# Sequence changes in an antibody Fv modelled against a DUF1579 protein

The target was a DUF1579 domain-containing protein from the Bacteroidota/Chlorobiota group, possibly a single domain of it. All structures and binding effects described here were computed, and none was measured.

Target sequence: MKKIFLLTVFMVAYSVNLQAQGASKEEMMKSWQAYMTPGEVHKMLNKYNGVWSEEVTMWMDPSAPPTKSKAKASNRMIFGGRYQESKHVGTMDGKLFEGMSILGYDNAKKMFQSTWIDNMGTGIMYMEGTWDEASKTIHFKGTCVNPSNGQDMMVREEYMIIDNNNHKLAMYMTMPGQPEMKSMEIMLKRMGKMPSKK

Starting Fv: VH: EVKLVESGGGLVKPGGSLKLSCTASGITISKWGFSWVRQIPEKRLEWVASILTQGNTVYPDSVKGRFTISRDNVRNILYLQMSSLRSEDTALYYCARDFKLDYWGQGTLVTVSS VL: DIVMTQAAFSNPVTLGTSASISCRSTKSLVDFYGKLYLYWYLQKPGQSPQLLIYQGTKRFSGVPDRFSSSGSGTDFTLRISRVEAEDVGVYYCAQSVQFPLTFGGGTKLEIK

The two are predicted to dock like this:
């Protein structure tokens, strides 16, 4: 019901906008088509479908050596190739860890948009990102809540495409009264041997 | 066995400078964060510097711009460079490991007096 | 800044009985990861401080089990069962959830 309502509102807004822009009607139709159609970025994300091993390093105490753990990510494109769903399963301090992200690319804003949820919190983390061609890296920025006081903290991530089978994530957080610190690093490797040979 | 030994304390005039050392054994100083903590004799403890595992340094406002924490990873020595010293900097200075402060040295006394 | 306040321990205790030392913080000591960053130290006469309790309730290596700590995000108590003569000194609480790192003013344990 609510999804049908949202689609209806979107279709009406599209029609009204075309009428208001008579001299530019063709450009507005092309803009709406580009917005609604998966493009190069969505094709790139589709290349990363499958299962990935994750070697996780965490600096939970910046005065102590980091801790290491392992997880797996399962990536798939959903809704006609518009979003990457990533499901993560691992072990943290001997307990099951589960997390999920939805990653999209807004063709109108020309920005990546990412959400994160897991079995250790109750909030939804949101970040926006831009591509840096020189470093082959998506630079994400966003906020998350500090559970101890209910206030937002700045979060920054660097997601580097090393090659088709190897990615690296680095997460940085800025706690109140502290400098920005790397809080987590993940080395991602595509799992399984390629079936490219016979 | 972890052991921390401070040295370099002494008498210095206001406005002067002094460099404290903390020699570490039984641990690799580059793998851990370290802090300097001072104590006016038989009074409260005050944190004055930390160096974190990633190399970042942090100071309270009372010493920021005057004190510098650093380390020599080859010699396994932690330093506190103090400048523009004031009479209120008079204290026993300890080095200690990480935020737990689980290992402490014996302290080195700094006296700032005319 | 997080202010750490210790109640003055003015009641001398008899050897072999229990003692309690209180500490209060102006803000929660629970970090982003849900870890409690409260510490207890003992400074015996003429000595450096020594760690007793970390992460709120964990005893440091070599600390007798007669030392225990309890509390929640802002109110904490160190308990010493069967107090011994070697327990004489000043007890400090401290936090590392945010900079500046801060200590309580200390509570002196006295034996009758």
């Amino acid at each position: 019901m609510k999804k049908i309502f949202l689609l209806t509102v979107f279709m009406v807004a599209y029609s009204v906008n075309l009428q208001a822009q008579g001299a530019s009607k063709e450009e507005m139709m092309k803009s709406w088509q580009a917005y609604m159609t998966p493009g190069e970025v969505h094709k790139m994300l589709n290349k990363y479908n499958g299962v990935w091993s994750e070697e996780v390093t965490m600096w939970m105490d910046p005065s102590a050596p980091p801790t290491k753990s392992k997880a797996k990510a399962s990536n798939r494109m959903i809704f006609g190739g518009r979003y990457q769903e990533s499901k993560h399963v691992g072990t943290m301090d001997g307990k099951l860890f589960e997390g999920m992200s939805i990653l999209g690319y807004d063709n109108a804003k020309k920005m990546f948009q990412s959400t994160w949820i897991d079995n250790m919190g109750t909030g939804i983390m949101y970040m926006e990102g831009t591509w840096d061609e020189a470093s082959k890296t998506i630079h994400f920025k966003g906020t998350c809540v500090n559970p101890s006081n209910g206030q937002d903290m700045m979060v920054r991530e660097e997601y580097m495409i090393i090659d088709n089978n190897n990615h690296k994530l680095a997460m940085y957080m800025t706690m109140p009264g502290q400098p920005e610190m790397k809080s987590m690093e993940i080395m991602l490797k595509r799992m399984g041997k390629m079936p490219s040979k016979k | 066995e972890v052991k921390l030994v401070e040295s370099g304390g002494g008498l210095v005039k206001p406005g002067g400078s002094l460099k404290l050392s903390c020699t570490a054994s039984g641990i690799t100083i580059s793998k851990w964060g370290f802090s300097w903590v001072r104590q006016i004799p038989e009074k409260r403890l005050e944190w004055v510097a930390s160096i974190l595992t990633q190399g970042n340094t942090v100071y309270p406002d009372s010493v920021k711009g005057r004190f510098t924490i650093s380390r020599d990873n080859v010699r396994n020595i932690l330093y506190l460079q103090m400048s523009s010293l004031r009479s209120e900097d008079t204290a026993l200075y300890y080095c200690a490991r990480d935020f737990k402060l689980d290992y402490w040295g014996q302290g080195t006394l700094v006296t700032v007096s005319s | 800044d997080i202010v750490m306040t210790q109640a003055a321990f003015s009641n001398p205790v008899t050897l072999g009985t229990s003692a309690s030392i209180s500490c209060r913080s102006t803000k929660s000591l629970v970090d982003f990861y849900g870890k409690l960053y409260l510490y207890w130290y003992l400074q015996k006469p003429g000595q450096s401080p020594q760690l007793l309790i970390y992460q709120g309730t964990k005893r440091f290596s070599g600390v007798p089990d007669r030392f225990s700590s309890s509390g929640s995000g802002t109110d904490f108590t160190l308990r010493i069962s069967r107090v011994e003569a070697e327990d004489v000194g000043v007890y400090y609480c401290a936090q590392s959830v945010q900079f500046p790192l801060t200590f309580g003013g200390g509570t002196k344990l006295e034996i009758k």

The site comprised the target loop from Trp59 to Pro65, a stretch from Gln178 to Lys182, and a largely nonpolar patch including Pro147, Met153, Met173 and Met175. The antibody's heavy chain (HC) lay mainly against the loop, and its light chain (LC) reached the patch.

Numbering is sequential along each chain, and residues without an HC or LC label belong to the target. Each mutant was built from and compared with the reference, the best design up to that point.

## LC F32W and Y33W

LC F32W with Y33W was predicted to weaken binding. LC Phe32 had touched Cys144, Pro147, Met153, Met173 and Met175, whereas tryptophan retained only Pro147, suggesting that the larger ring fitted poorly. LC Trp33 still met Met60, and HC Asn56 gained a hydrogen bond to the Glu180 backbone.

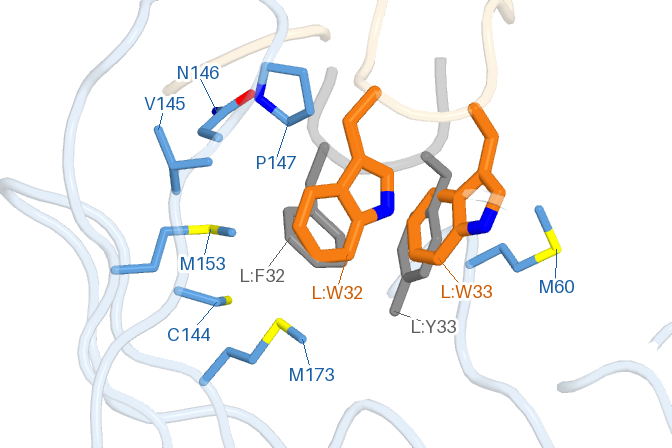
LC F32W and Y33W near Met60, Pro147, Met153 and Met173, with old side chains gray, new ones orange and target residues blue. Throughout, dashed lines are the polar contacts of just the one model drawn; the text follows the consensus of the predictions, so the two can differ.

## HC T53A with LC Y33L and Y37F

Combining HC T53A with LC Y33L and Y37F was predicted to impair binding severely. HC Thr53 had hydrogen-bonded to the Pro62 backbone, LC Tyr33 had rested against Met60, and LC Tyr37 had grazed it. The mutant could not be placed reliably, so the responsible change remained unknown.

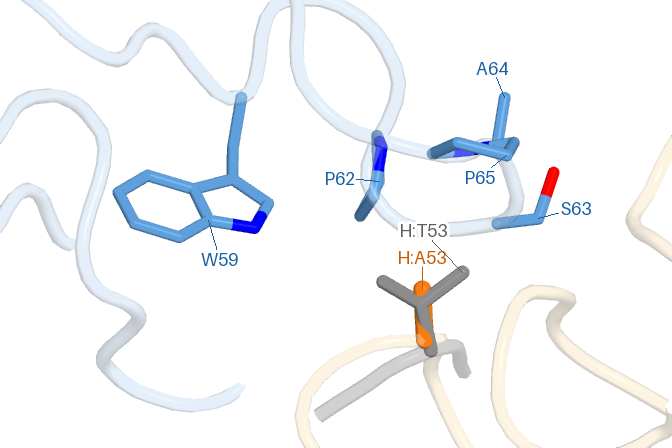
HC T53A beside Trp59 and Pro62 through Pro65.

## LC S28L, D31G and Y37H

The LC S28L, D31G and Y37H mutant ranked about level with the reference. LC Leu28 brushed Ser148, LC position 31 still made no lasting contact, and LC His37 gave up a marginal contact with Met60. LC Phe32 lost Cys144 and Pro147, suggesting that this side of the patch was dispensable.

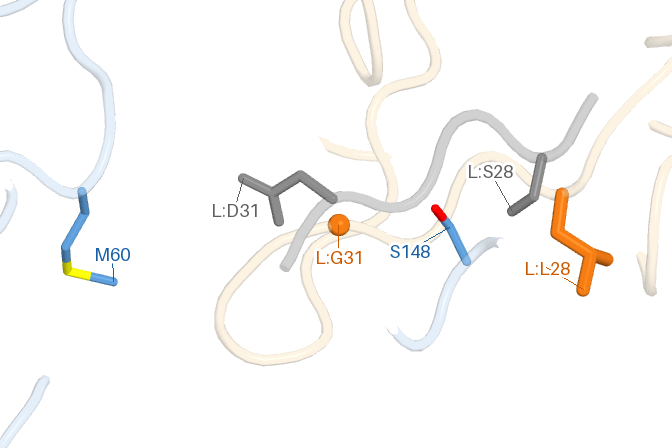
LC S28L and D31G with Met60 and Ser148.

## HC G33N and LC Y33R

HC G33N with LC Y33R ranked far lower, and its position on the target was uncertain. HC Gly33 had formed a backbone hydrogen bond with Ser63, an approach that a side chain might obstruct. Arginine also introduced a charge where LC Tyr33 had met nonpolar Met60.

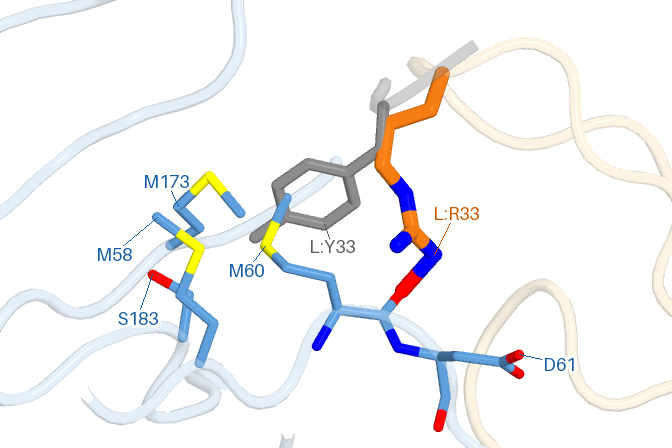
LC Y33R with Met58, Met60, Asp61 and Met173.

## LC S28A, Y33L and V97L

Predicted binding diminished sharply with LC S28A, Y33L and V97L, and no dependable complex emerged. LC Ser28 had made no stable contact, and LC Val97 had only skimmed Gln178. Losing the LC Tyr33 ring against Met60 was therefore a plausible, though unisolated, cause.

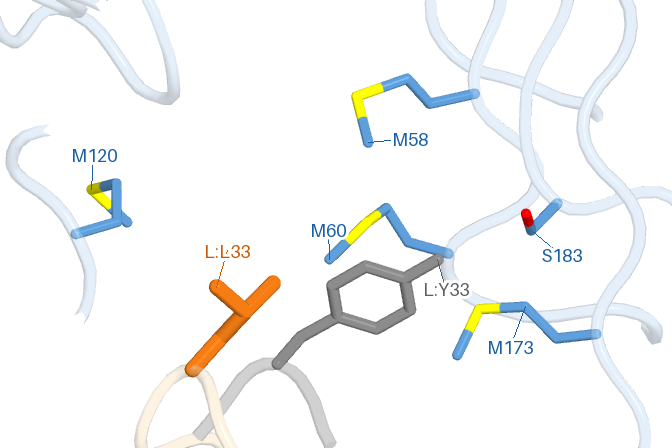
LC Y33L with Met58, Met60 and Met173.

## HC F99L with LC F32L and Y33E

HC F99L with LC F32L and Y33E was predicted to weaken binding greatly, leaving the binding mode unresolved. These changes removed aromatic rings from Pro62 and Ser63, the nonpolar patch, and Met60, respectively. Glutamate would also be a poor partner for methionine.

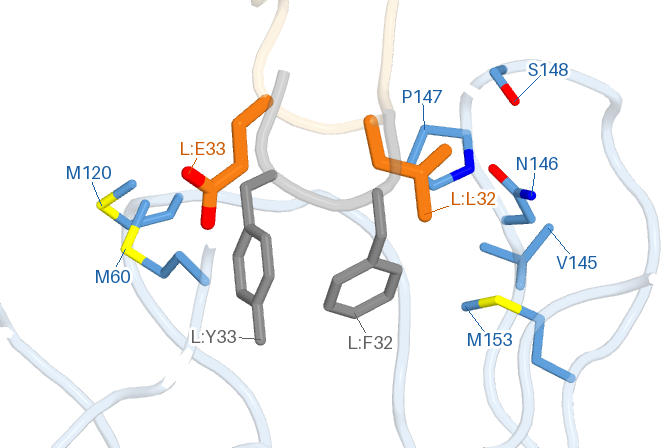
LC F32L and Y33E, overlaid on the reference pose, near Met60, Pro147 and Met153.

## HC W32M and G33T

The HC W32M and G33T mutant ranked much lower and lacked a trustworthy placement. HC Trp32 had covered Ala64 and Pro65, a surface suited to a flat ring. Methionine may have covered it less well, or threonine may have crowded the neighboring backbone bond to Ser63.

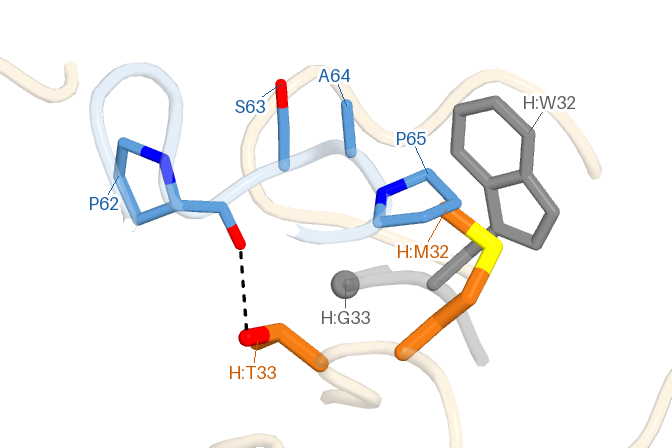
HC W32M and G33T beside Pro62 through Pro65.

## HC L52R with LC F32Q and Y33F

HC L52R with LC F32Q and Y33F was predicted to diminish binding substantially, with no reliable arrangement found. HC Leu52 had contacted Pro62 and Met181, so arginine, like the glutamine replacing LC Phe32, brought polarity to a hydrophobic surface. The effect of removing the LC Tyr33 hydroxyl could not be separated.

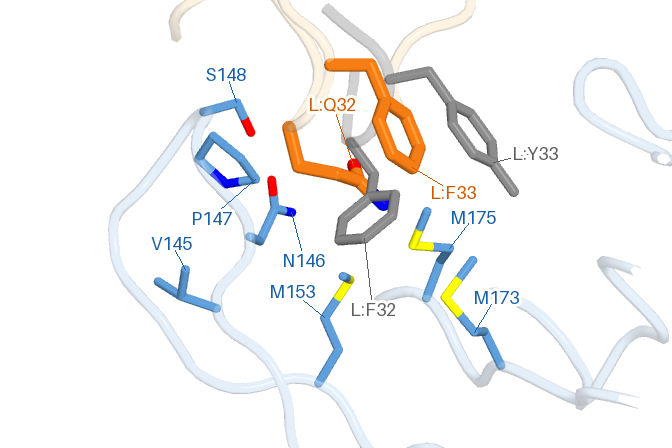
LC F32Q and Y33F, overlaid on the reference pose, near Pro147, Met153, Met173 and Met175.

## HC F99K and LC F32M

HC F99K with LC F32M was predicted to strengthen binding, and this mutant became the reference. HC Lys99 lost the Pro62 contact but kept the backbone hydrogen bond to Ser63. LC Met32 touched only Met153 and Met173, where a flexible nonpolar chain may fit well.

Elsewhere, HC Leu52 reached Ser63, while LC Phe99 gained Met181 and exchanged packing against Gln178 for a hydrogen bond from its own backbone. Neither change could be credited alone.

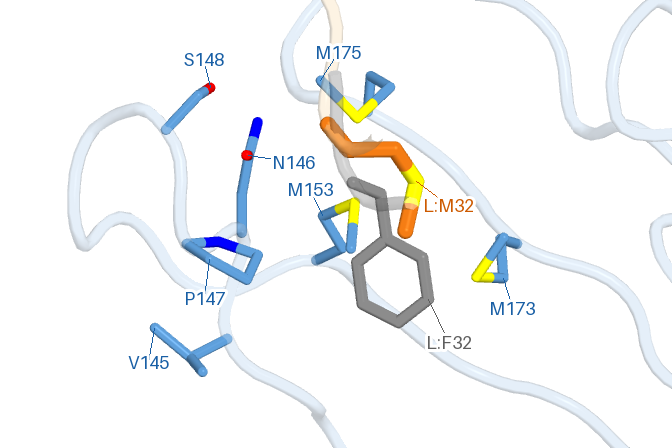
LC F32M with Pro147, Met153, Met173 and Met175.

## HC L52T and D98M

HC L52T with D98M ranked far below the new reference and gave no credible complex. HC Leu52 had spanned Pro62, Ser63 and Met181, which the shorter, more polar threonine might fail to do. HC Asp98 had lain against Ser63.

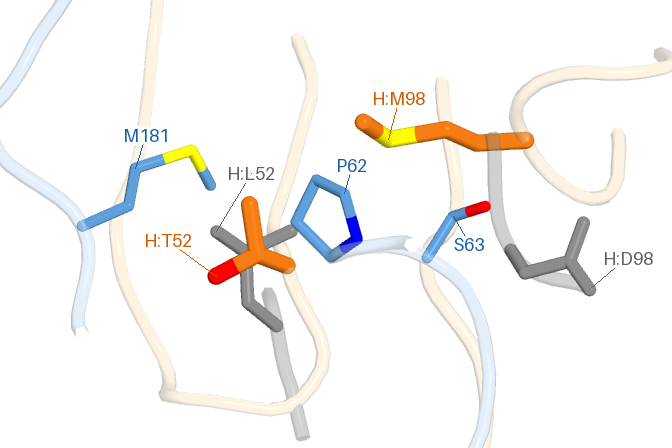
HC L52T and D98M with Pro62, Ser63 and Met181.

## HC T53V and D98M

Pairing HC T53V with D98M was predicted to impair binding. HC Val53 kept the backbone-to-backbone bond with Pro62 and packed against that residue, but lacked threonine's hydroxyl bond. HC Met98 still touched Ser63. However, HC Leu52 and HC Lys99 lost their packing against Ser63, and LC Phe99 lost its bond to Gln178, suggesting a looser fit overall.

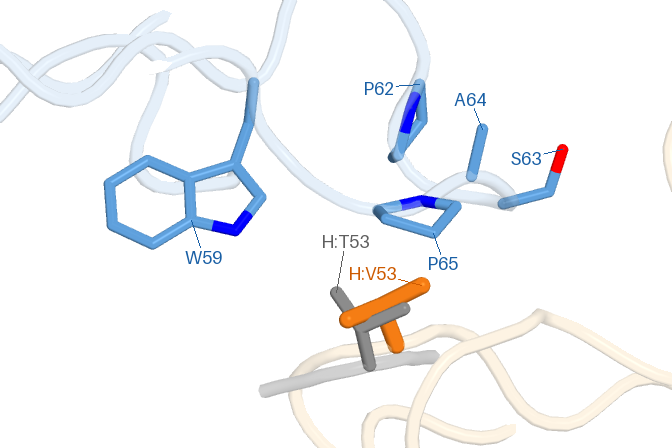
HC T53V beside Trp59 and Pro62 through Pro65.

## HC T53Y and D98S with LC Y33V

HC T53Y and D98S with LC Y33V ranked far lower, and the interface could not be modelled with confidence. Tyrosine may have been too bulky where HC Thr53 approached Pro62. The other changes shortened side chains facing Ser63 and Met60.

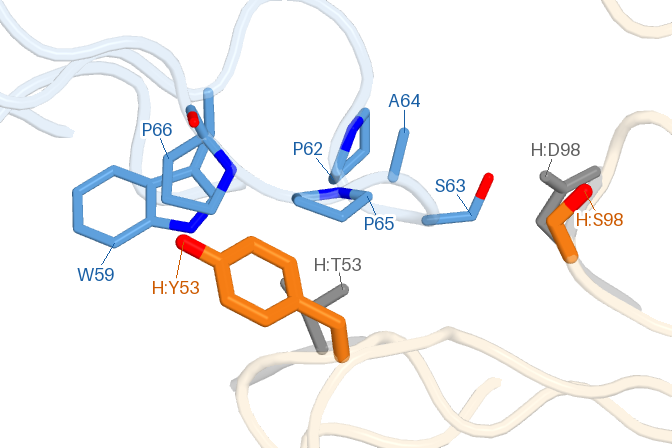
HC T53Y and D98S, overlaid on the reference pose, beside Trp59 and Pro62 through Pro66.

## HC K31Y and D98N with LC M32S

HC K31Y and D98N with LC M32S were predicted to weaken binding drastically, leaving the placement in doubt. HC Lys31 had only grazed Ala64 and Pro65, and asparagine preserved the shape of HC Asp98 beside Ser63. Serine, probably too short and polar to cover Met153 and Met173, was a likelier cause.

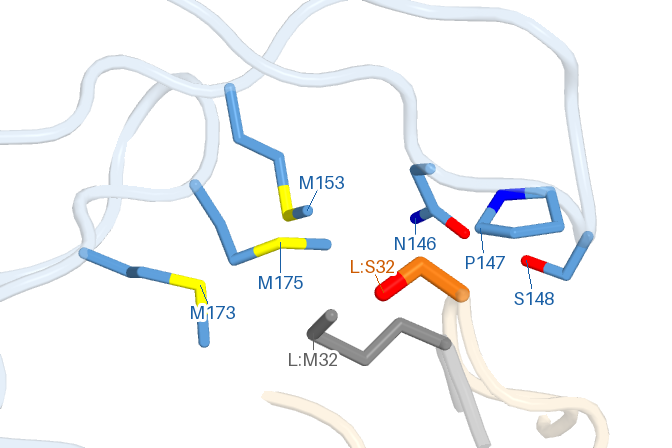
LC M32S, overlaid on the reference pose, near Met153, Met173 and Met175.

## HC K99A with LC M32N and Y33E

A large drop in predicted binding followed HC K99A with LC M32N and Y33E, and no reliable complex was obtained. Alanine removed most of a side chain that had touched Ser63. Both LC changes put polar groups where the reference had met methionines.

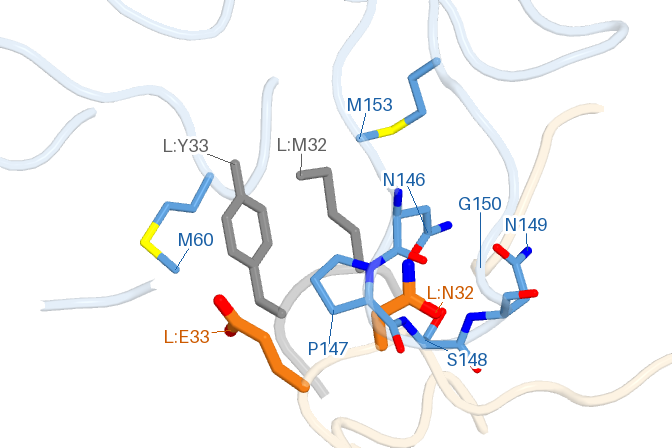
LC M32N and Y33E, overlaid on the reference pose, near Met60, Pro147 and Met153.

## HC G33Y and K99S with LC Y37L

The mutant carrying HC G33Y, HC K99S and LC Y37L ranked much lower, with an uncertain orientation. Both HC positions had bonded to Ser63 through their backbones, and a ring replacing glycine could block that approach. LC Tyr37 had made only slight contact with Met60.

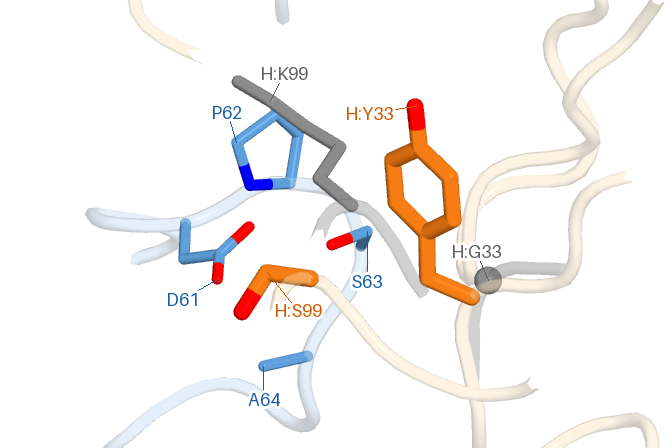
HC K99S and G33Y, overlaid on the reference pose, beside Asp61 through Ala64.

## HC I29L and T53V with LC Q98F

HC I29L and T53V with LC Q98F were predicted to boost binding, and all were carried forward. HC position 29 stayed out of steady contact, while HC Val53 again traded the hydroxyl bond for packing against Pro62. LC Phe98 kept glutamine's contact with Gln178 and added Met175. This aromatic–methionine pairing may have driven the gain, although it was not tested alone.

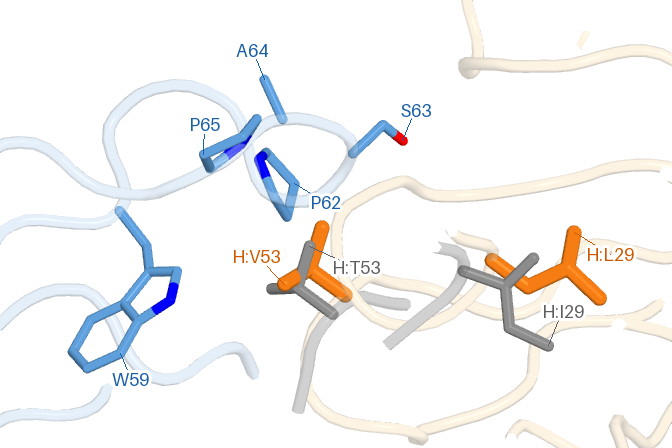
HC T53V and I29L with Trp59 and Pro62 through Pro65.

## HC D98M and K100R with LC Y37M

HC D98M and K100R with LC Y37M were predicted to improve binding and were retained. In the reference, HC Asp98 lay close to the similarly charged Asp61. Methionine removed that likely repulsion while still touching Ser63. The other changed positions made no lasting target contact before or after, and HC Lys99 lost its packing against Ser63.

HC T53V and D98M had ranked lower together earlier, so their value apparently depended on the accompanying changes.

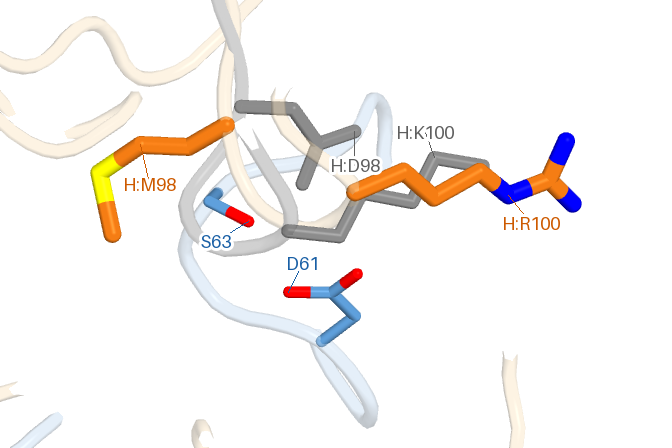
HC D98M and K100R with Asp61 and Ser63.

## The final design

The last mutant was the best overall, ranking far above the start with a confidently predicted interface. It carried HC I29L, T53V, D98M, F99K and K100R, and LC F32M, Y37M and Q98F.

Final Fv: VH: EVKLVESGGGLVKPGGSLKLSCTASGITLSKWGFSWVRQIPEKRLEWVASILVQGNTVYPDSVKGRFTISRDNVRNILYLQMSSLRSEDTALYYCARMKRLDYWGQGTLVTVSS VL: DIVMTQAAFSNPVTLGTSASISCRSTKSLVDMYGKLMLYWYLQKPGQSPQLLIYQGTKRFSGVPDRFSSSGSGTDFTLRISRVEAEDVGVYYCAQSVFFPLTFGGGTKLEIK

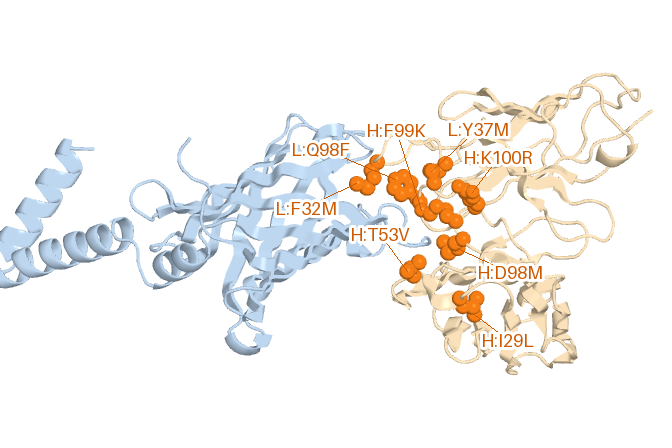
The final complex, with the target pale blue, the binder pale orange and side chains that differ from the start as orange spheres.

## What the predictions favored at this site

The predictions favored holding the Pro62–Ser63 turn through backbone hydrogen bonds from HC positions 33, 53 and 99. This went with glycine at HC 33, a compact branched valine or threonine at HC 53, and a sizeable side chain at HC 99, where lysine finally lay against Asp61. Neutral methionine at HC 98 avoided a like charge near that aspartate.

Largely nonpolar contacts surrounded the turn. HC Trp32 covered Ala64 and Pro65, HC Leu52 bridged Pro62 and Met181, and LC Tyr33 met Met60. LC Met32 touched Met153 and Met173, LC Phe98 reached Met175, and LC Phe99 lay against Pro179 and Met181. HC Gln54 and LC Phe99 added hydrogen bonds to the Lys182 backbone and to Gln178, respectively.

Because changes were always combined, individual preferences remained inferences. Within that limit, the predictions argued against any side chain at HC 33, polar residues at HC 52 or LC 32, tryptophan at LC 32, and replacing LC Tyr33, since every mutant with such a change ranked lower.